A binder for this site on a NUDIX hydrolase from Oscillatoriales faced a mixed chemical problem. The target's strands and loops placed hydrophobic side chains beside charged and polar groups, and any polar group taken out of water would need a new partner.

Target sequence: MNIPNSIVRIFIMLPNGQIVAQLRDNIPGIASQGMLSTFGGGVDIGESPQQAAVRELEEETSLKSDCKVEFITTFLYIKNNNPEFIQKNHLFLAKVSNFEKIEIQEGVGFVVLRKDVDFEKVNAGEGTQMAWKLLQEYLKSNNLCM

Starting minibinder, 88 residues: MTEEEAMEELRRLFRGPRKIDIEEFLRRFAALIRYFRRTDGKSDLFNVISSLYIILRRGDPDDIEYIRLRARFRGKGGRFPLRVRFRR

Predicted complex (target, then binder):
């Protein structure tokens, strides 16, 4: 069991509620191969989840300090096919004024999705689907329409 | 179709900021996928475009409003900043 296996996940949202998702490489052996995913990555030693979210967003998209990153929740992802895989996920929302400022530094690109997209019906991994449901719950609880 | 013609078609298909009809995009994209699978099927470029093709085939392309891709061709250090936006 690897409970301290911590990552951050970041959904990027545009002013009209559209979601920006990362397109993963279709290379054997990587997580979520050839799938839509959140941005994000591991939390480094000496780093808070908030610091990791800002760092990962900048590293993957070149977005910088003028991008506010809001903490949503923390959840445990347990892989259905390997229950010994347990990963702590810190979920964040980054509101970005213009997707033209996004410069993909890792992965194969990004797609802009309708605000009412169903991540269970697109090619997205289990962790991304869980994160999406939690984001939707958060937005409804804070009186924010999708 | 030559490699030069295929690359030019790929660039035309992904040229922004103009919008393109989804059905036209899918038809032209499928032809390119067949070409590159046959001629360059292990390349970074094919990996990139095949990943997108899978997503468009399995999902609802109407959910996708904009696509930007980054790909390398034949090991060059440069990228192809490809963009497409679908007409609704």
């Amino acid at each position: 069991m690897n409970i301290p296996n911590s990552i951050v996940r970041i959904f990027i949202m545009l002013p009209n509620g559209q979601i920006v998702a990362q397109l993963r490489d279709n290379i054997p052996g990587i997580a979520s191969q050839g799938m839509l995913s959140t941005f994000g990555g591991g939390v480094d030693i000496g780093e808070s989840p908030q610091q990791a979210a800002v760092r990962e967003l900048e590293e993957e998209t070149s977005l910088k300090s003028d991008c506010k990153v809001e903490f949503i929740t923390t959840f445990l992802y347990i892989k259905n096919n390997n229950p010994e895989f347990i990963q702590k996920n810190h979920l964040f929302l980054a509101k970005v004024s213009n997707f033209e400022k996004i410069e993909i530094q890792e992965g194969v690109g990004f797609v802009v999705l309708r605000k009412d997209v169903d991540f269970e019906k697109v090619n997205a991994g289990e962790g991304t689907q869980m994160a999406w449901k939690l984001l939707q719950e958060y937005l409804k609880s804070n009186n924010l329409c999708m | 179709m030559t490699e030069e013609e295929a690359m030019e078609e790929l660039r035309r298909l992904f040229r922004g900021p103009r919008k393109i009809d989804i059905e036209e995009f899918l038809r032209r994209f499928a032809a390119l996928i067949r070409y590159f699978r046959r001629t360059d099927g292990k390349s970074d470029l094919f990996n990139v475009i095949s990943s997108l093709y899978i997503i468009l085939r399995r999902g609802d392309p109407d959910d996708i409003e904009y696509i930007r891709l980054r790909a390398r061709f034949r090991g060059k250090g440069g990228r192809f900043p490809l963009r497409v936006r679908f007409r609704r």

All structures and outcomes were computed rather than measured, with each effect judged by comparing predicted interfaces. At the start, the binder's strand 1 paired with the target's backbone at V108, F110 and V112, while its helix 3 lay against target L23, L36 and V108. Every mutation was made in the binder, on the best design so far.

## Design 1: Y66->G

Y66->G loosened the binder's predicted hold relative to the starting design and was dropped. In strand 1, the tyrosine had rested against target F99, F110 and V112. The glycine variant could not be placed reliably, but it plausibly suffered from losing that hydrophobic cover and from a more flexible strand.

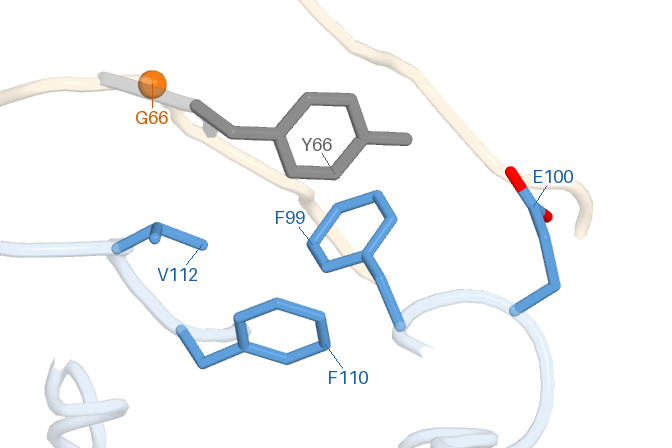
Y66->G beside target F99, F110 and V112, with the old side chain gray, the new residue orange and target residues blue. Only one of the repeated predictions is pictured each time, with dashes for its possible hydrogen bonds; only those that persist from model to model count as bonds in the text.

## Design 2: R68->N

Scoring R68->N suggested far better binding, and the mutation was kept. This strand 1 position gave up a salt bridge to target E100 and a hydrogen bond to the backbone of target I102, while retaining backbone pairing and packing with target F110. Elsewhere, binder G59 gained a backbone bond to target K121. The shorter side chain may have let the whole binder settle better, outweighing the lost salt bridge.

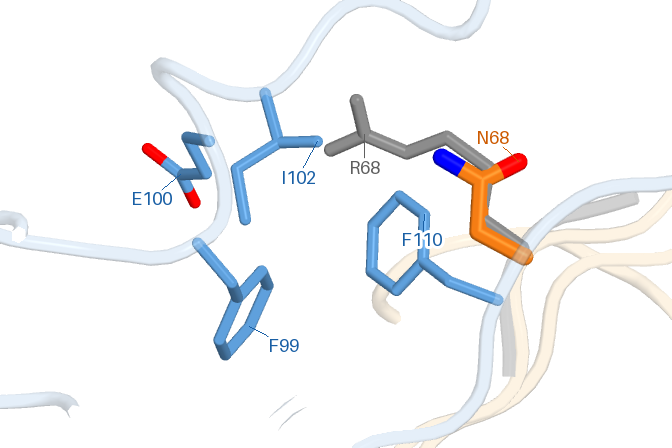
R68->N with target E100, I102 and F110.

## Design 3: D63->L

The binder bearing D63->L outperformed the best design so far in prediction and replaced it. This loop residue lost its salt bridge to target R114 but kept their backbone bond, and its packing spread from target V117 to K121 and V122. Leucine's larger hydrocarbon surface probably suited the valines and the lysine's nonpolar stem.

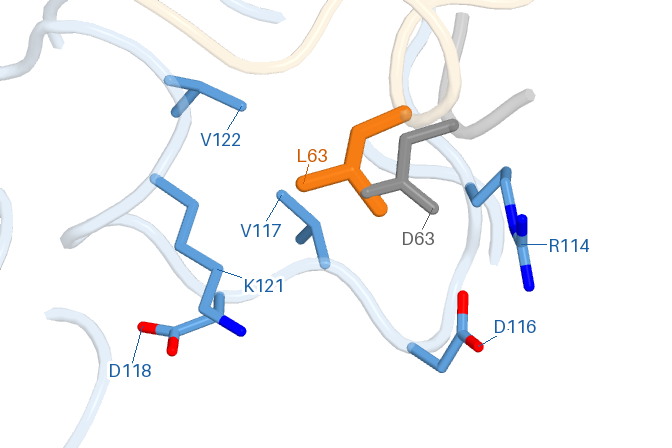
D63->L among target R114, V117, K121 and V122.

## Design 4: D62->P

With D62->P, modelled binding dropped, so aspartate stayed. Both residues only grazed target R114 from the loop, but binder N47 and S50 lost their hydrogen bonds to target N26. Proline restricts backbone geometry, so the harm may have been indirect.

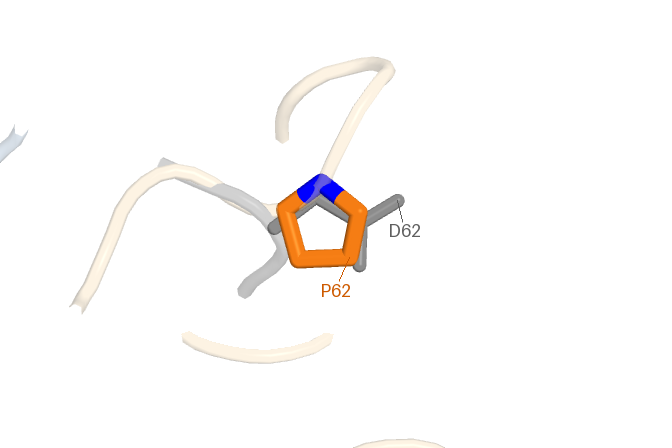
D62->P, with no target residue near enough to be drawn.

## Design 5: D62->E and N68->Y

D62->E with N68->Y left the predicted hold far looser, and neither was kept. Loop residue D62 had only brushed target R114, whereas N68 in strand 1 had paired with target F110. A bulky tyrosine might have disturbed that pairing, but no trustworthy arrangement emerged, and the two mutations' effects could not be separated.

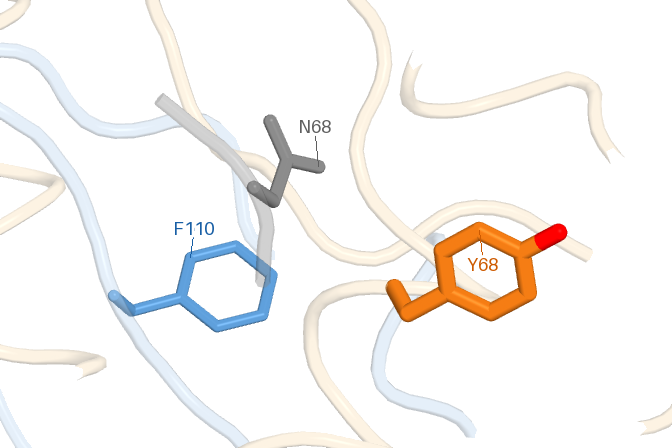
N68->Y near target F110, with the variant laid onto the earlier design's pose.

## Design 6: I54->V and Y66->R

Scoring I54->V with Y66->R suggested poorer binding, and both were discarded. In helix 3, valine still touched target G34 but no longer reached N26. In strand 1, arginine kept its contacts with target V112 but lost the aromatic partners F99 and F110. Either loss of packing could have mattered.

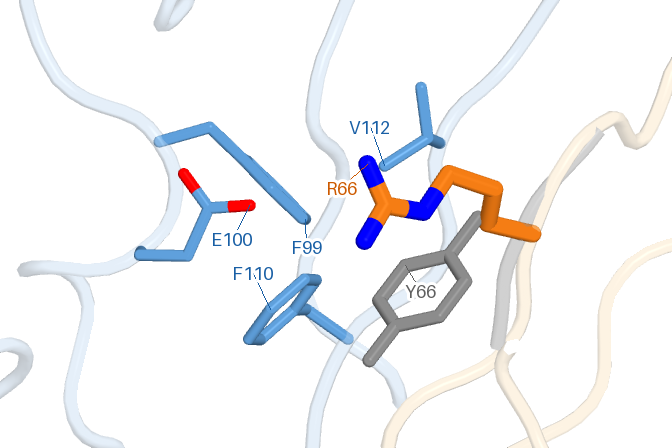
Y66->R beside target F99, F110 and V112.

## Design 7: L69->Y

The binder bearing L69->Y was predicted to underperform the best design so far and was set aside. This strand 1 leucine had nestled against target L23, V108 and G109. Tyrosine retained those partners and added hydrogen bonds to target D25 and the G107 backbone, yet binder N47, V48 and S51 each lost a contact. The larger ring may have crowded helix 3.

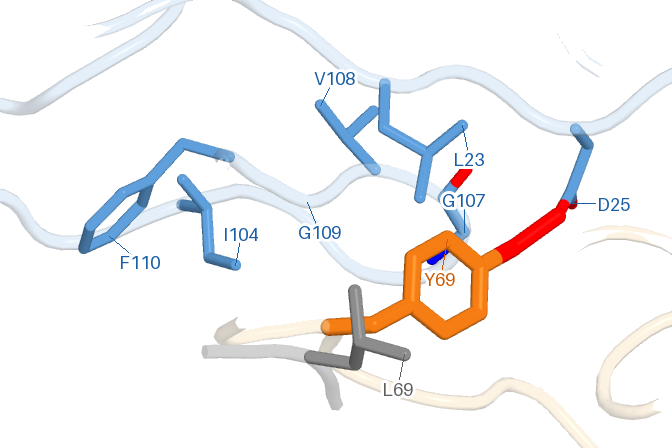
L69->Y among target L23, D25, G107, V108 and G109.

## Design 8: V48->W and L69->M

When V48->W and L69->M were tried together, modelled binding fell sharply, and neither was retained. In helix 3, tryptophan touched only target V108, as valine had, while methionine in strand 1 lost leucine's contacts with target L23 and G109. Unproductive bulk, reduced packing or both could have been responsible.

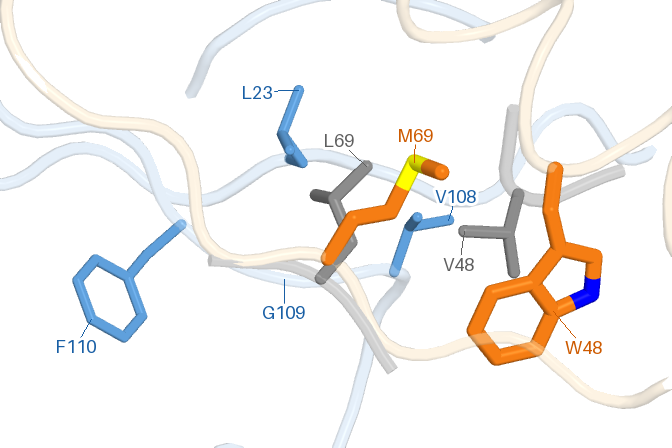
V48->W and L69->M with target L23, V108 and G109.

## Design 9: I55->W

I55->W made the predicted hold much looser and was rejected. From helix 3, isoleucine had contacted target L23, G34, M35, L36 and N123. Tryptophan exchanged target M35 for V122 and bonded to the N123 backbone, but binder N47, S51 and R58 lost contacts. The large indole probably kept the rest of the helix from sitting well.

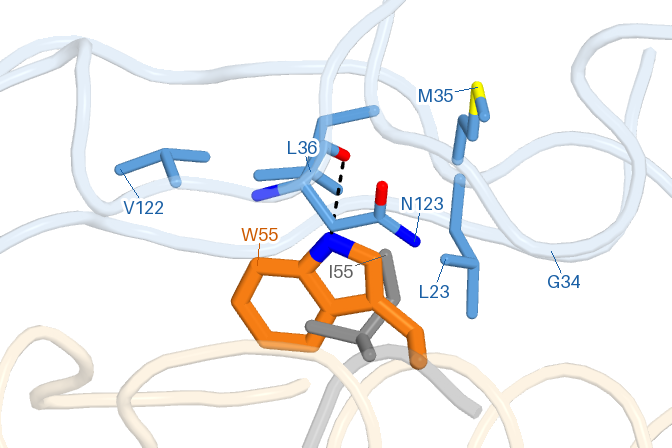
I55->W among target L23, G34, M35, L36, V122 and N123.

## Design 10: R58->Q

Scoring R58->Q pointed to poorer binding, so arginine remained. This helix 3 residue had leaned on target N123, whereas glutamine hardly reached it or target K121. The binder's hydrogen bonds to target N26 also disappeared, hinting that position 58 helped to steady the helix.

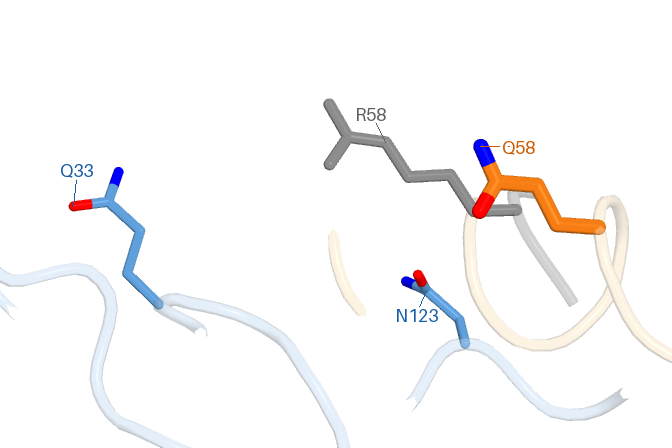
R58->Q near target Q33 and N123.

## Design 11: R58->N

The binder bearing R58->N performed like the best design so far in prediction and was not adopted. Asparagine preserved the packing against target N123. That contact seemed to matter more than arginine's charge or length.

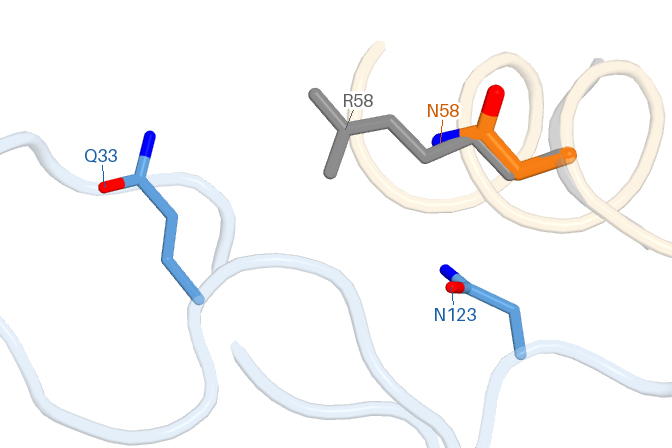
R58->N near target Q33 and N123.

## Design 12: N47->Q

With N47->Q, computed binding dropped, and asparagine stayed. In helix 3, N47 had hydrogen-bonded to the backbone of target N26. Glutamine bonded to that residue's side chain instead, and binder S50 lost its own bond there. The extra methylene may have upset a closely spaced polar network.

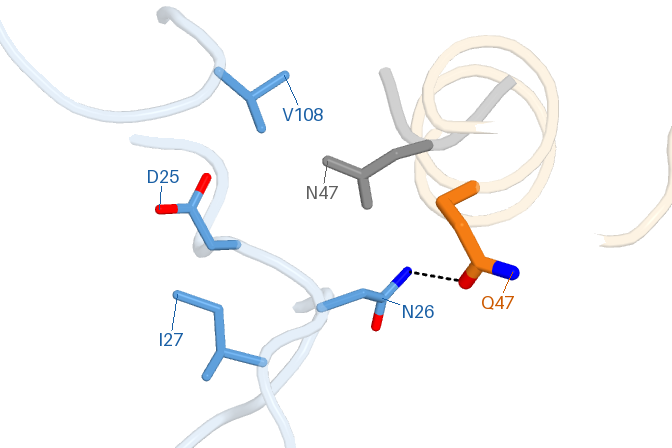
N47->Q beside target D25, N26 and I27.

## Design 13: R58->E and L63->Q

R58->E with L63->Q loosened the predicted hold, and both were dropped. Glutamate in helix 3 still met target N123, while glutamine in the loop kept leucine's contacts and added a bond to the backbone of target D118. Contacts shifted around binder S50 and S51, but those of the mutated residues did not explain the decline.

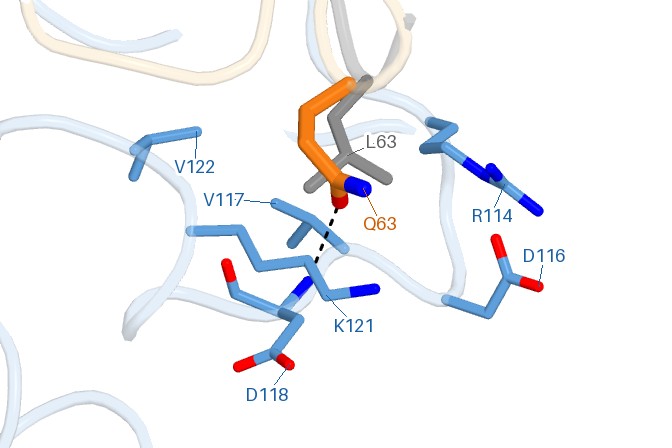
L63->Q among target R114, V117, D118, K121 and V122.

## Design 14: Y66->F

Scoring Y66->F suggested essentially unchanged binding, and tyrosine was retained. Phenylalanine lost contact with target F110 but still lay against target F99 and V112 and preserved the strand pairing. Set beside the glycine result, this implied that the ring mattered and the hydroxyl was dispensable.

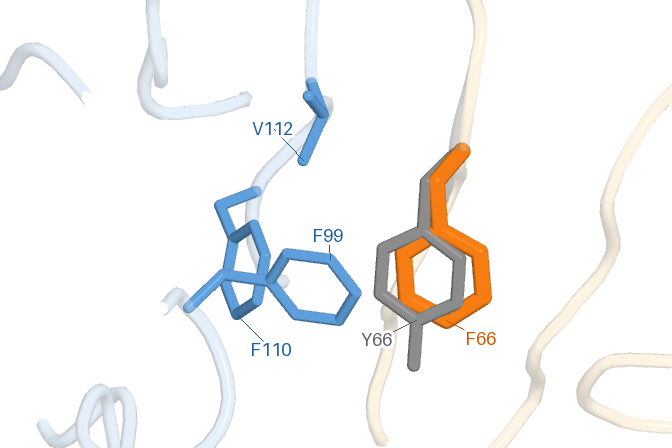
Y66->F beside target F99, F110 and V112.

## Design 15: I55->L and G59->S

The binder bearing I55->L and G59->S was predicted to outperform the best design so far, and both were carried forward. In helix 3, leucine kept target L23, G34 and L36 but released M35 and N123. In the loop, where glycine had only skimmed the surface, serine packed against target V122 and bonded to the N123 backbone. Binder N47 and S50 also gained hydrogen bonds to target Q33. The pair may have reseated the helix, though neither mutation was tested alone.

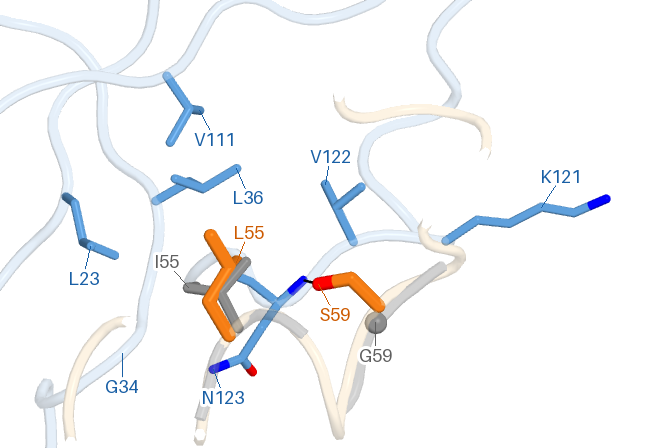
I55->L and G59->S with target L23, G34, L36, V122 and N123.

## Design 16: S51->A

With S51->A, modelled binding held steady, and serine stayed. This helix 3 serine had touched target L23 and bonded to target Q33 and the R24 backbone, whereas alanine made only glancing contact. Those hydrogen bonds may have done little more than repay the cost of removing the hydroxyl from water.

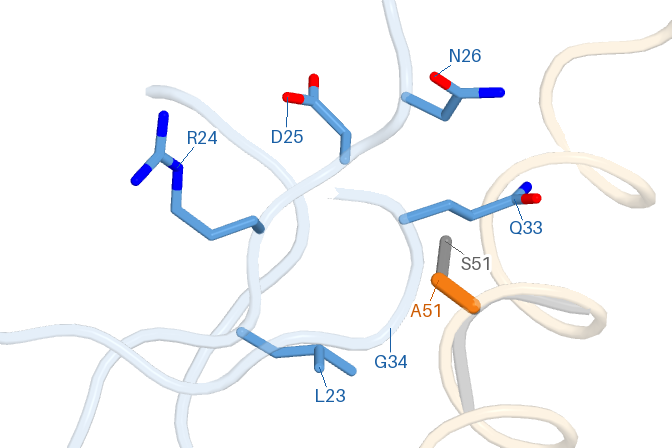
S51->A among target L23, R24, Q33 and G34.

## Design 17: L63->E

L63->E left the predicted hold about as it was, so leucine remained. Glutamate restored the loop's salt bridge to target R114 and bonded to the backbone of target D118, while still packing against target V117, K121 and V122. Leucine and glutamate both reached farther across this patch than the original aspartate, suggesting that reach counted for more than charge. Glutamine had reached it too, but was tested only alongside another mutation.

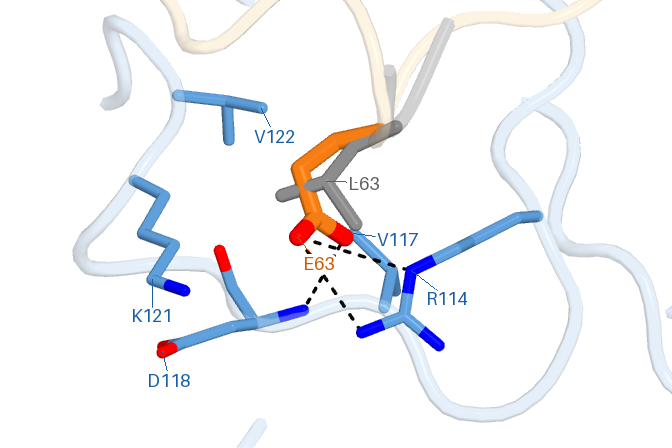
L63->E among target R114, V117, D118, K121 and V122.

## Design 18: I64->D

Scoring I64->D suggested far poorer binding, and it was discarded. The loop isoleucine had rested on target L113, whereas aspartate merely brushed target R114. The binder shifted, losing the backbone bond from its L63 to target R114 and the bonds from its N47 to target Q33. A carboxylate was probably ill suited to this hydrophobic spot.

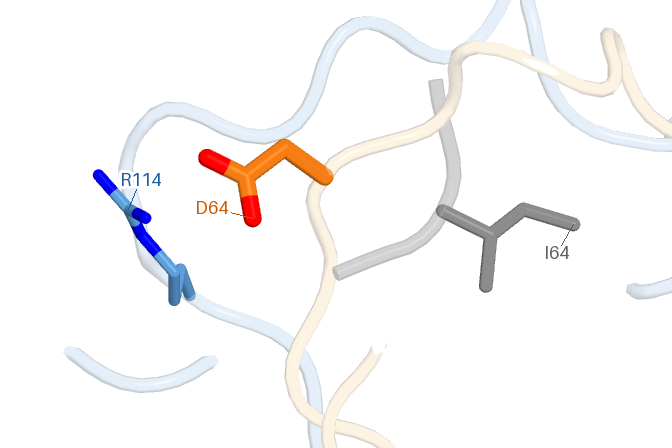
I64->D near target R114, with the old binder laid onto the new pose.

## The best design overall

Design 15, carrying I55->L, G59->S, D63->L and R68->N, was the best overall and was predicted to bind far better than the start.

Final sequence: MTEEEAMEELRRLFRGPRKIDIEEFLRRFAALIRYFRRTDGKSDLFNVISSLYILLRRSDPDLIEYINLRARFRGKGGRFPLRVRFRR

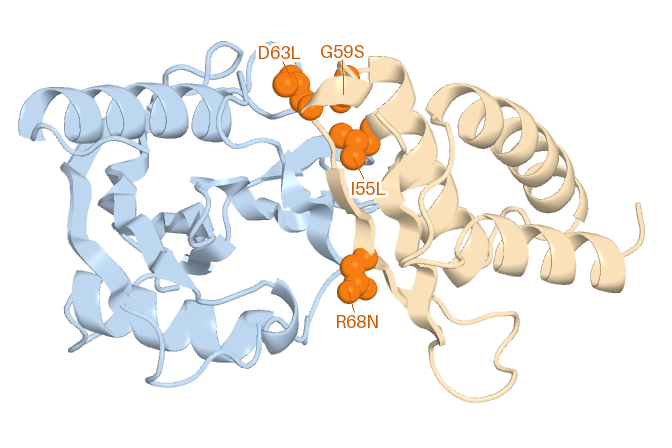
The whole final complex, with the target pale blue, the binder pale orange and side chains that differ from the start as orange spheres.

## What this target wanted from a binder

The predictions favored a binder strand paired with target V108, F110 and V112. Along it, they preferred an aromatic ring at binder position 66 against target F99, a compact asparagine over arginine at 68, and leucine at 69 against target L23. In the preceding loop, they favored a hydrophobic residue at 64 on target L113, and leucine or glutamate at 63 reaching target V117, K121 and V122.

On helix 3, the favored residues were asparagine at 47, bonding to target N26 and Q33, and arginine or asparagine at 58, touching target N123. Position 55 suited a medium-sized aliphatic side chain against target L23 and L36, and did best as leucine together with serine at 59.

The predictions argued against large rings at binder positions 55 and 69, glutamine at 47 or 58, proline at 62, aspartate at 64 and glycine at 66. A new hydrogen bond did not appear to repay extra bulk when neighboring contacts were lost.